# A minibinder against thioredoxin, substitution by substitution

The starting design is a helical minibinder of 66 residues, lying against a helix and a neighbouring strand region of its target, the thiol reductase thioredoxin from Spirochaetaceae.

Starting design: NPSFEELMDEIENFSDAADLIYIYFKRAGYEAGAEEFARLKEERKISLSELKELARAYKAELEASQ

Target: MISLKNLEEAERLISENPMALLYLSRPDCGVCTAIRPKVEGLLKEYPRIRAGYVDLDQIPEAAGRFSVYTIPAILVYAEGKETVREARYISLDDLETRIARPYRFLFS

This is the structural model for those sequences.
Amino acid sequence: MISLKNLEEAERLISENPMALLYLSRPDCGVCTAIRPKVEGLLKEYPRIRAGYVDLDQIPEAAGRFSVYTIPAILVYAEGKETVREARYISLDDLETRIARPYRFLFS
Amino acid sequence: NPSFEELMDEIENFSDAADLIYIYFKRAGYEAGAEEFARLKEERKISLSELKELARAYKAELEASQ
């Protein structure tokens, strides 16, 4: 998971890749810290998804841009369009269910 | 590998189906079709079965034009 430096890098990740994932977090979020390794584990099963970490302390404007006001949040984009939005109580099983078929279609 | 139609038919969630259909037409270069299914996803005025039947009709039109 790449640590993104600014909003432009997040937008490029979305626009330049067939599938992209944003993980929105803050360093002082204990739940975010606990969930992150599980998200990274899931991403190993989906290596063609380009994933970026958004630190809302460093990129506060991302909260407004992506309408994310509860963390941790996961946004998945396919062909530039938001297809998944999970926040606060993230189910990795539900996330995988939603990404698996678009992934198989795009990368098979 | 499963076809687009096989993957679409497996999906039971309206939003997930609309997103797969969007991706299909976007990848095919059929921008107008992709945007129509983005609109249908937001409006939610048709059933899942109607959405899938419409996707088949749009796919047939695209194939006839190629």

The binder's first helix runs past target R101 and F105. Its second helix reaches from F105 across to target E79, K81 and T83, and its third brings K41 near target K81. Every structure and every change in binding here is computed, not measured. Each round makes a substitution in the incumbent, the best design so far.

## Round 1: E10Q

Q: What happens to affinity for the target when E10Q is introduced into the binder?

A: Predicted affinity falls sharply. E10, in the first helix, rests against target R101 and forms a salt bridge with it. Glutamine has a similar size but no charge, and the variant has no reliable placement, which suggests that the charge matters.

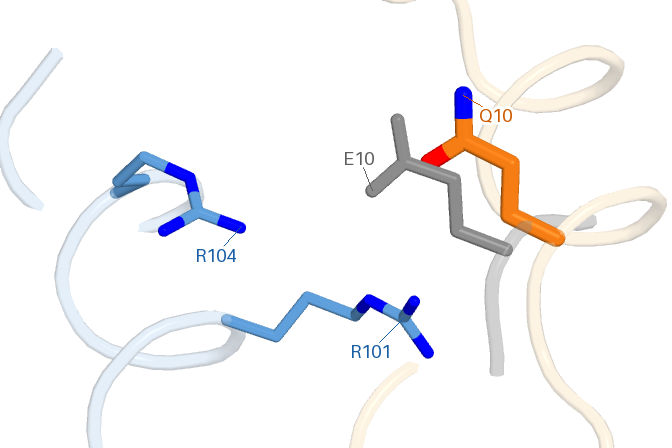
E10Q, with the old side chain in gray, the new one in orange, and target R101 and R104 in blue. The close-ups each come from a single predicted structure, whose polar contacts are dashed; only those that persist from model to model count as bonds in the text.

## Round 2: D16Q

Q: Does the D16Q variant lose affinity for the target?

A: Yes, a large loss is predicted. D16, in the second helix, only grazes target R98, yet with glutamine the binding mode becomes uncertain. Attraction between opposite charges, which needs little direct contact, may be what is lost.

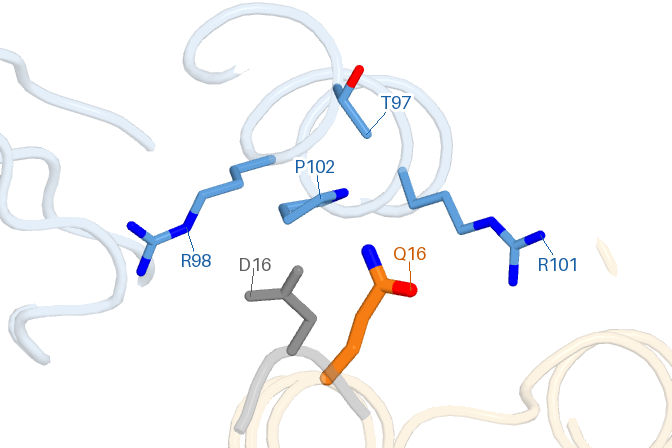
D16Q beside target R98, R101 and P102.

## Round 3: Y24W

Q: Is Y24W a poorer binder than the incumbent?

A: Yes, it is predicted to be much poorer. Y24, in the second helix, leans on target F105. Tryptophan is also aromatic, but the variant finds no convincing fit, perhaps because the double ring is too bulky.

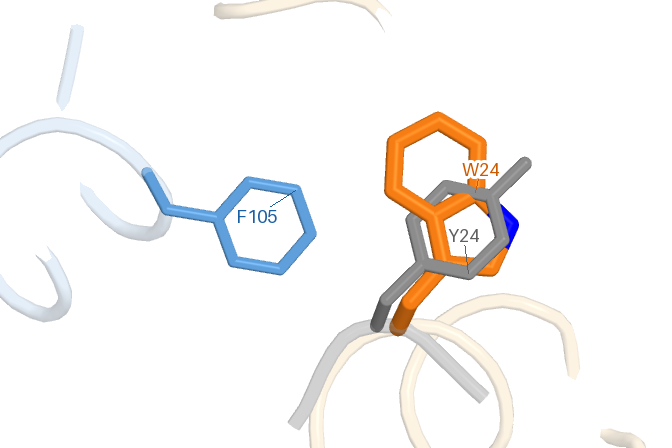
Y24W beside target F105.

## Round 4: Y22G

Q: Would you keep Y22G or drop it?

A: Drop it; modelled binding suffers badly. Y22 lies against target K81, and without it the complex is poorly defined. Glycine removes the entire side chain and may also loosen the second helix.

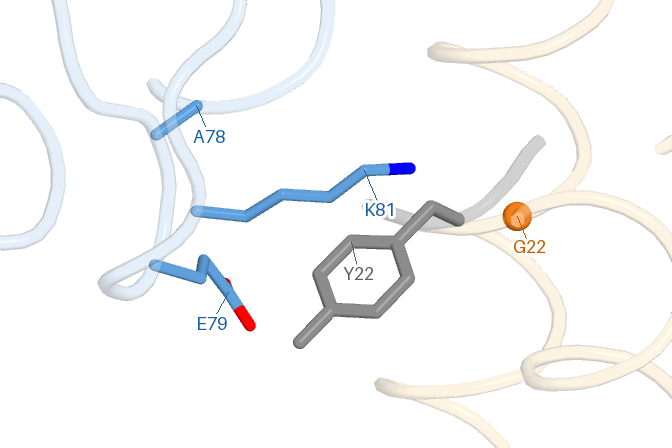
Y22G with target A78, E79 and K81.

## Round 5: D19R

Q: What does D19R do to affinity?

A: Computed affinity drops steeply. D19, in the second helix, sits against T83 on a target strand. The arginine variant cannot be placed reliably; a long, positive side chain plausibly fits badly near target K81 and R98.

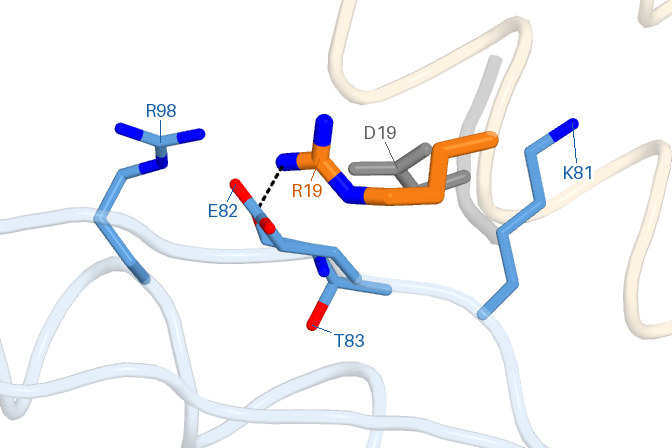
D19R with target K81, E82, T83 and R98.

## Round 6: K26Y

Q: Does K26Y cost the binder affinity?

A: Yes, the predicted cost is large. K26, in the second helix, touches E79 in a target loop, whereas the variant's position is uncertain. A flexible, positive side chain probably suits this acidic neighbour better than a rigid ring does.

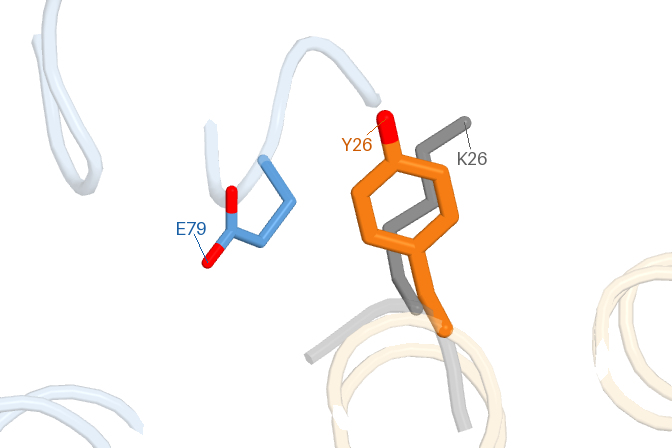
K26Y beside target E79.

## Round 7: Y22E

Q: Does Y22E bind more poorly than the incumbent?

A: Yes, far more poorly in the prediction. Glutamate could in principle pair with target K81, but no dependable complex emerges. Taken with Y22G, this suggests that the tyrosine's broad surface against the lysine is what counts.

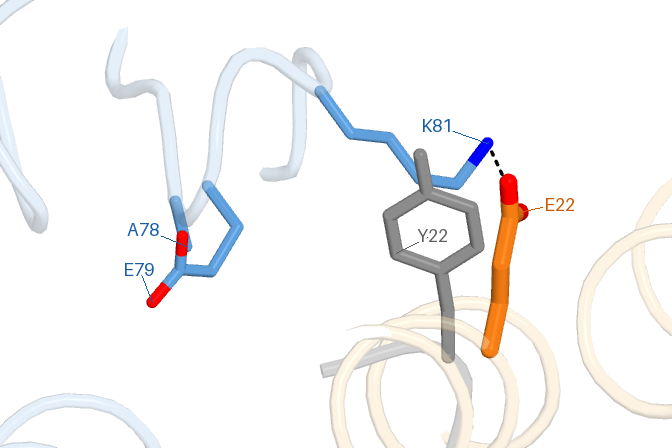
Y22E with target A78, E79 and K81.

## Round 8: L20Q

Q: Should we keep L20Q or drop it?

A: Drop it; predicted binding is much weaker. L20, in the second helix, makes a hydrophobic contact with target F105. Polar glutamine is likely a poor partner for that ring, and the variant has no settled placement.

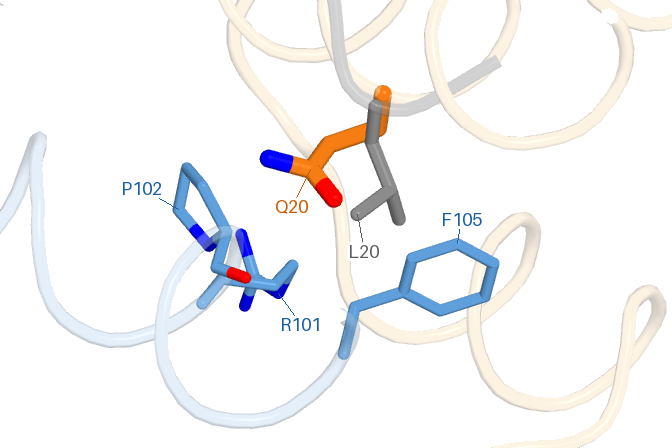
L20Q with target R101, P102 and F105.

## Round 9: L20F

Q: How does affinity respond to L20F?

A: Predicted affinity falls a long way. Phenylalanine is hydrophobic like leucine, yet no trustworthy arrangement against target F105 appears. With L20Q, this points to a need for the right shape as well as nonpolar character.

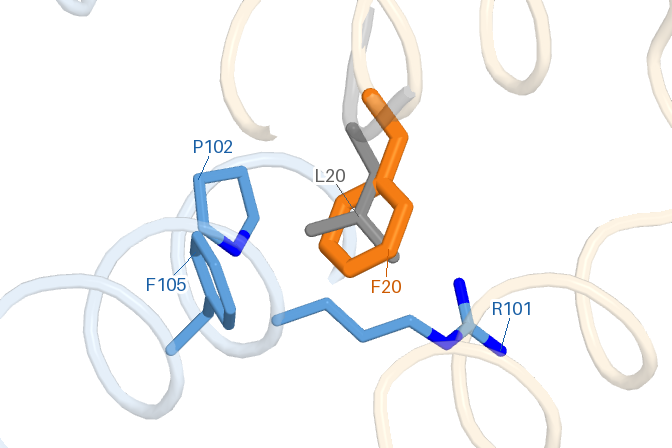
L20F with target R101, P102 and F105.

## Round 10: E10Y

Q: Does the E10Y variant lose affinity?

A: Yes, the computed loss is large. Tyrosine can stack against arginine, but it cannot reproduce the salt bridge to target R101, and the binding mode is unresolved. Both neutral replacements of E10 argue for a negative charge here.

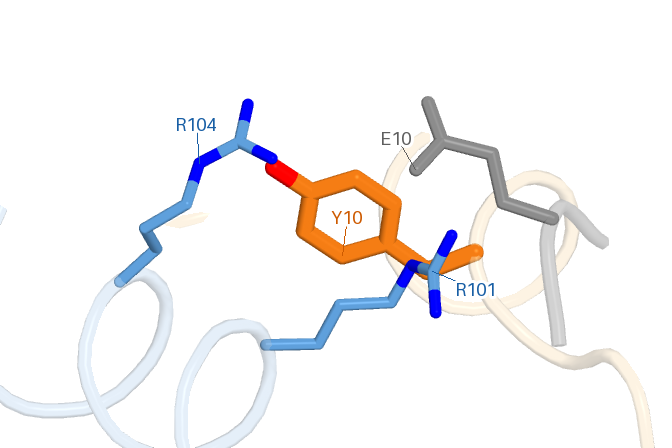
E10Y laid onto the incumbent's pose, with target R101 and R104.

## Round 11: K41I

Q: Is K41I a poorer binder than the incumbent?

A: Yes, it is predicted to be poorer. Isoleucine removes a positive charge near target K81 but makes no steady contact itself. Elsewhere, binder L7, E10 and I11 give up contacts with target R101, including the E10 salt bridge. Binder E12 now pairs with R101, D16 rests against it, and P2 meets target F105. This rearrangement may cost more than the relief of repulsion gains.

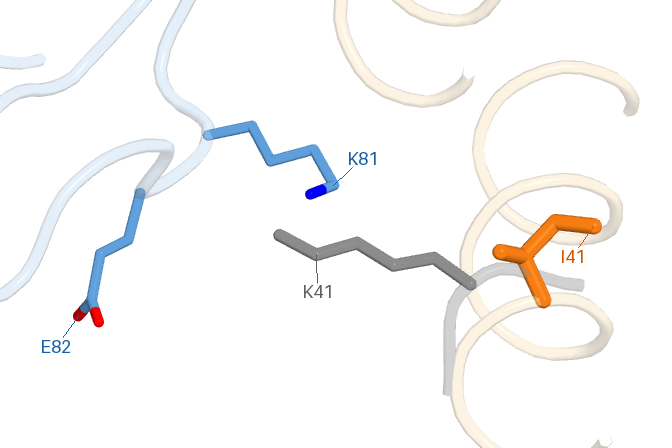
K41I with target K81 and E82.

## Round 12: I23E

Q: Would you keep I23E or drop it?

A: Drop it; predicted binding suffers greatly. I23, in the second helix, nestles among target A78, E79, P102, F105 and L106. The variant has no credible fit, probably because it puts a negative charge into a mostly hydrophobic patch beside acidic E79.

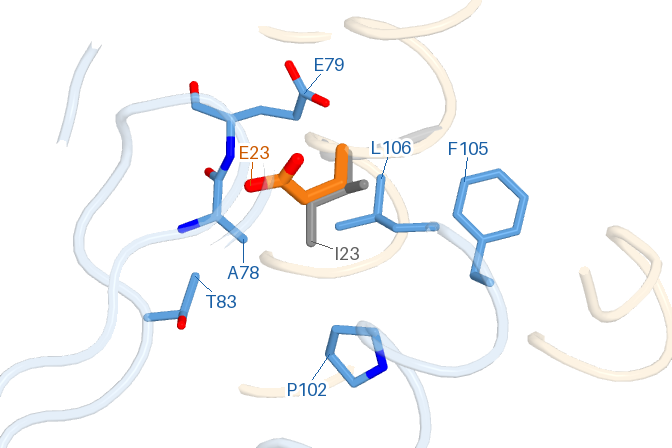
I23E laid onto the incumbent's pose, with target A78, E79, P102, F105 and L106.

## Round 13: K41Q

Q: What happens to affinity with K41Q?

A: Modelled affinity falls sharply. Glutamine also removes the like charge near target K81, this time staying polar, but the binder's placement becomes unreliable. Lysine seems to contribute something that its starting contacts do not reveal.

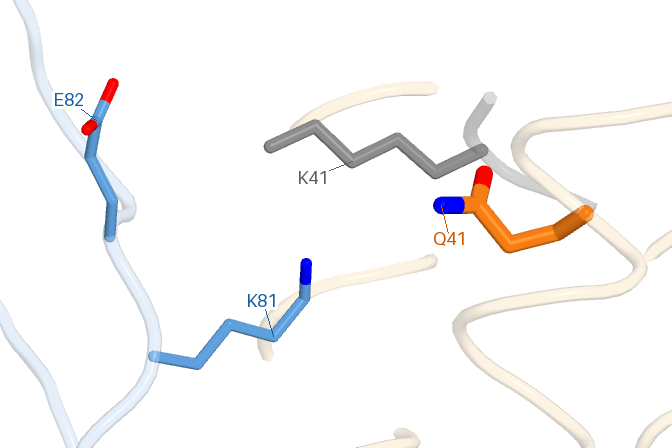
K41Q with target K81 and E82.

## Round 14: K41L

Q: Does K41L give up affinity?

A: Yes, a loss is predicted. Like isoleucine, leucine finds no lasting partner on the target. Binder L7, E10 and I11 lose the same contacts with target R101, while E12 and D16 both form salt bridges to it and P2 reaches target F105. Three replacements now suggest that removing this lysine's charge does not pay.

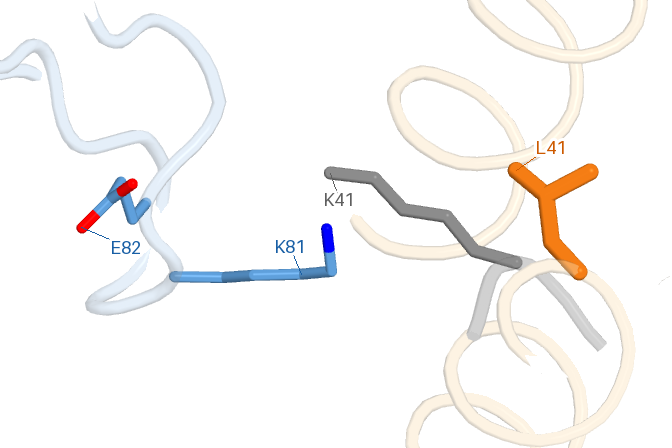
K41L with target K81 and E82.

## Round 15: L7Y

Q: Is L7Y a weaker binder than the incumbent?

A: Yes, it is expected to be weaker. L7, in the first helix, fits against both target R101 and F105. The variant's pose is uncertain; tyrosine may be too large for that shared space.

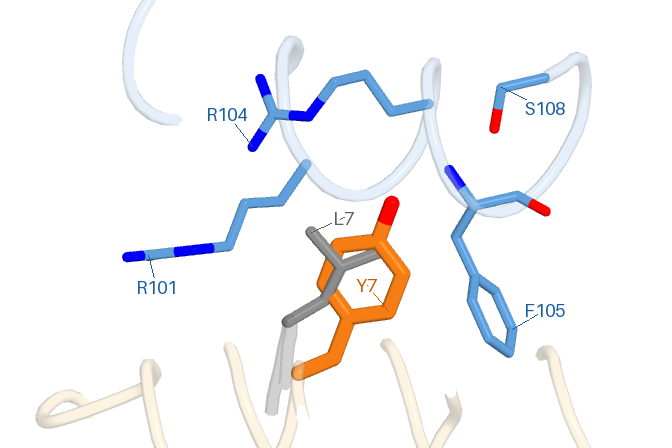
L7Y with target R101, R104, F105 and S108.

## Round 16: R27A

Q: Do we keep R27A or drop it?

A: Drop it; computed binding is far worse. R27, in the second helix, spans target E79 and L106. Alanine leaves the complex ill defined, presumably because it lacks both the reach and a charge complementary to E79.

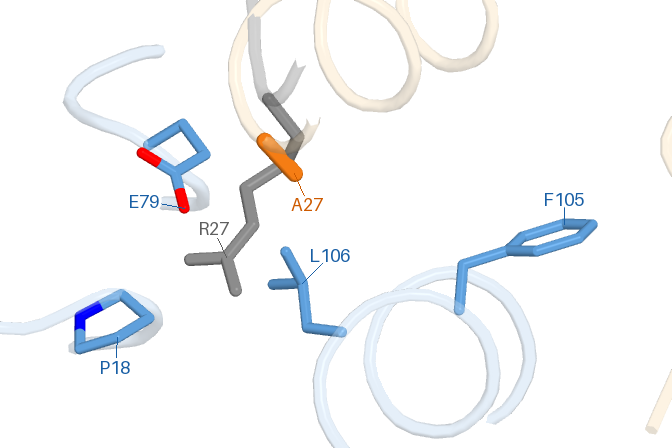
R27A with target E79, F105 and L106.

## Round 17: I11Y

Q: What happens to affinity when I11Y is introduced?

A: Predicted affinity drops heavily. I11, in the loop after the first helix, presses against target R101. No reliable placement is found with tyrosine, whose ring may crowd an arginine already flanked by binder L7 and E10.

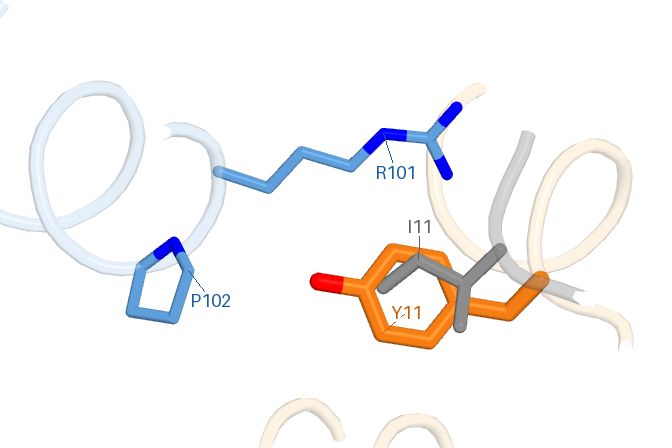
I11Y with target R101 and P102.

## Round 18: N1S

Q: Does the N1S variant lose affinity?

A: No, it gains predicted affinity and becomes the incumbent. N1, at the binder's amino terminus, rests against target S108, while the smaller serine only brushes it. These contacts do not explain the gain.

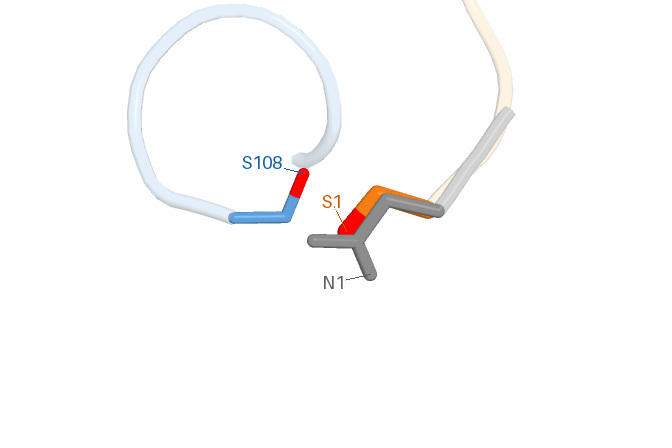
N1S beside target S108.

## Round 19: D19N

Q: Is D19N, added to N1S, a poorer binder than the incumbent?

A: No, it is predicted to be a better binder, and it becomes the incumbent. Asparagine keeps the packing against target T83 and adds a hydrogen bond to its backbone. Binder K41 also gains a hydrogen bond, to the backbone of target E82, and its charge no longer sits close to target K81. Unlike aspartate, asparagine has a side chain that donates hydrogen bonds, and unlike arginine it is short and neutral, which may be why it suits this strand.

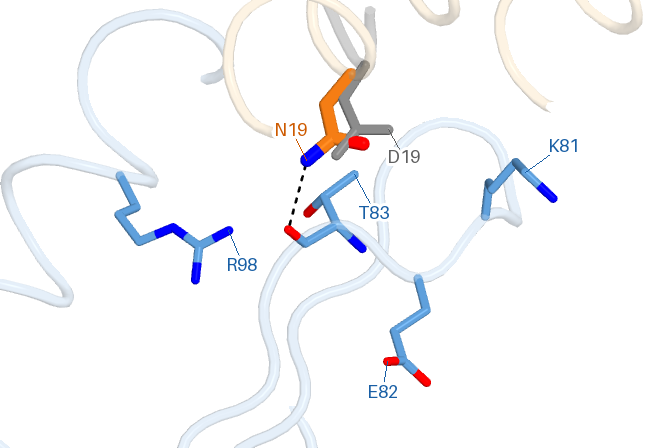
D19N with target K81, E82, T83 and R98.

## The final design: N1S and D19N

The best design overall carries N1S and D19N: SPSFEELMDEIENFSDAANLIYIYFKRAGYEAGAEEFARLKEERKISLSELKELARAYKAELEASQ

It is predicted to bind far better than the start, and its interface is modelled with confidence. Binder D16 now forms a salt bridge with target R98, and binder P2, F4 and A38 touch target R104, F105 and K81, respectively. These further contacts cannot be assigned to either substitution alone.

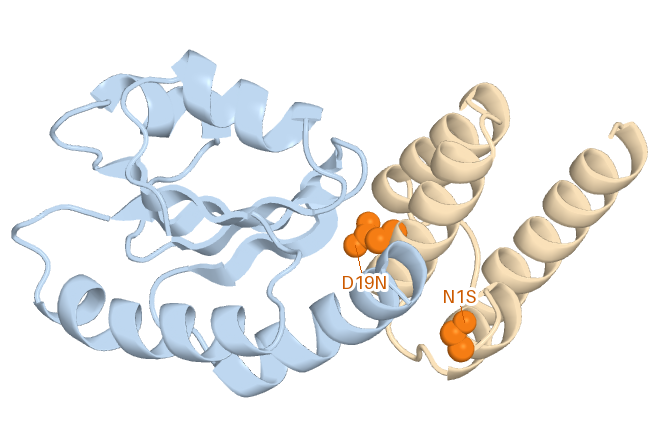
The final complex, with the target in pale blue, the binder in pale orange and the side chains from N1S and D19N as orange spheres.

## What this target wants from a binder

The predictions favor a closely fitted hydrophobic centre around target F105: isoleucine at binder position 23, leucines at 7 and 20, and tyrosine at 24. They disfavor both polar replacements at 20 and 23 and bulkier rings at 7, 11, 20 and 24.

Around that centre, they favor complementary charges. Binder E10 and D16 face target R101 and R98, while the long, positive K26 and R27 lie against target E79. Binder I11 adds packing against target R101, and Y22 supplies a ring against target K81. Avoid neutralizing those charges or removing that ring.

Along the target strand, they favor side chains that can hydrogen-bond to the backbone: asparagine at 19, in preference to aspartate or arginine, and lysine at 41, despite its apparent charge conflict in the starting design. Serine is preferred to asparagine at position 1, for reasons the contacts leave open.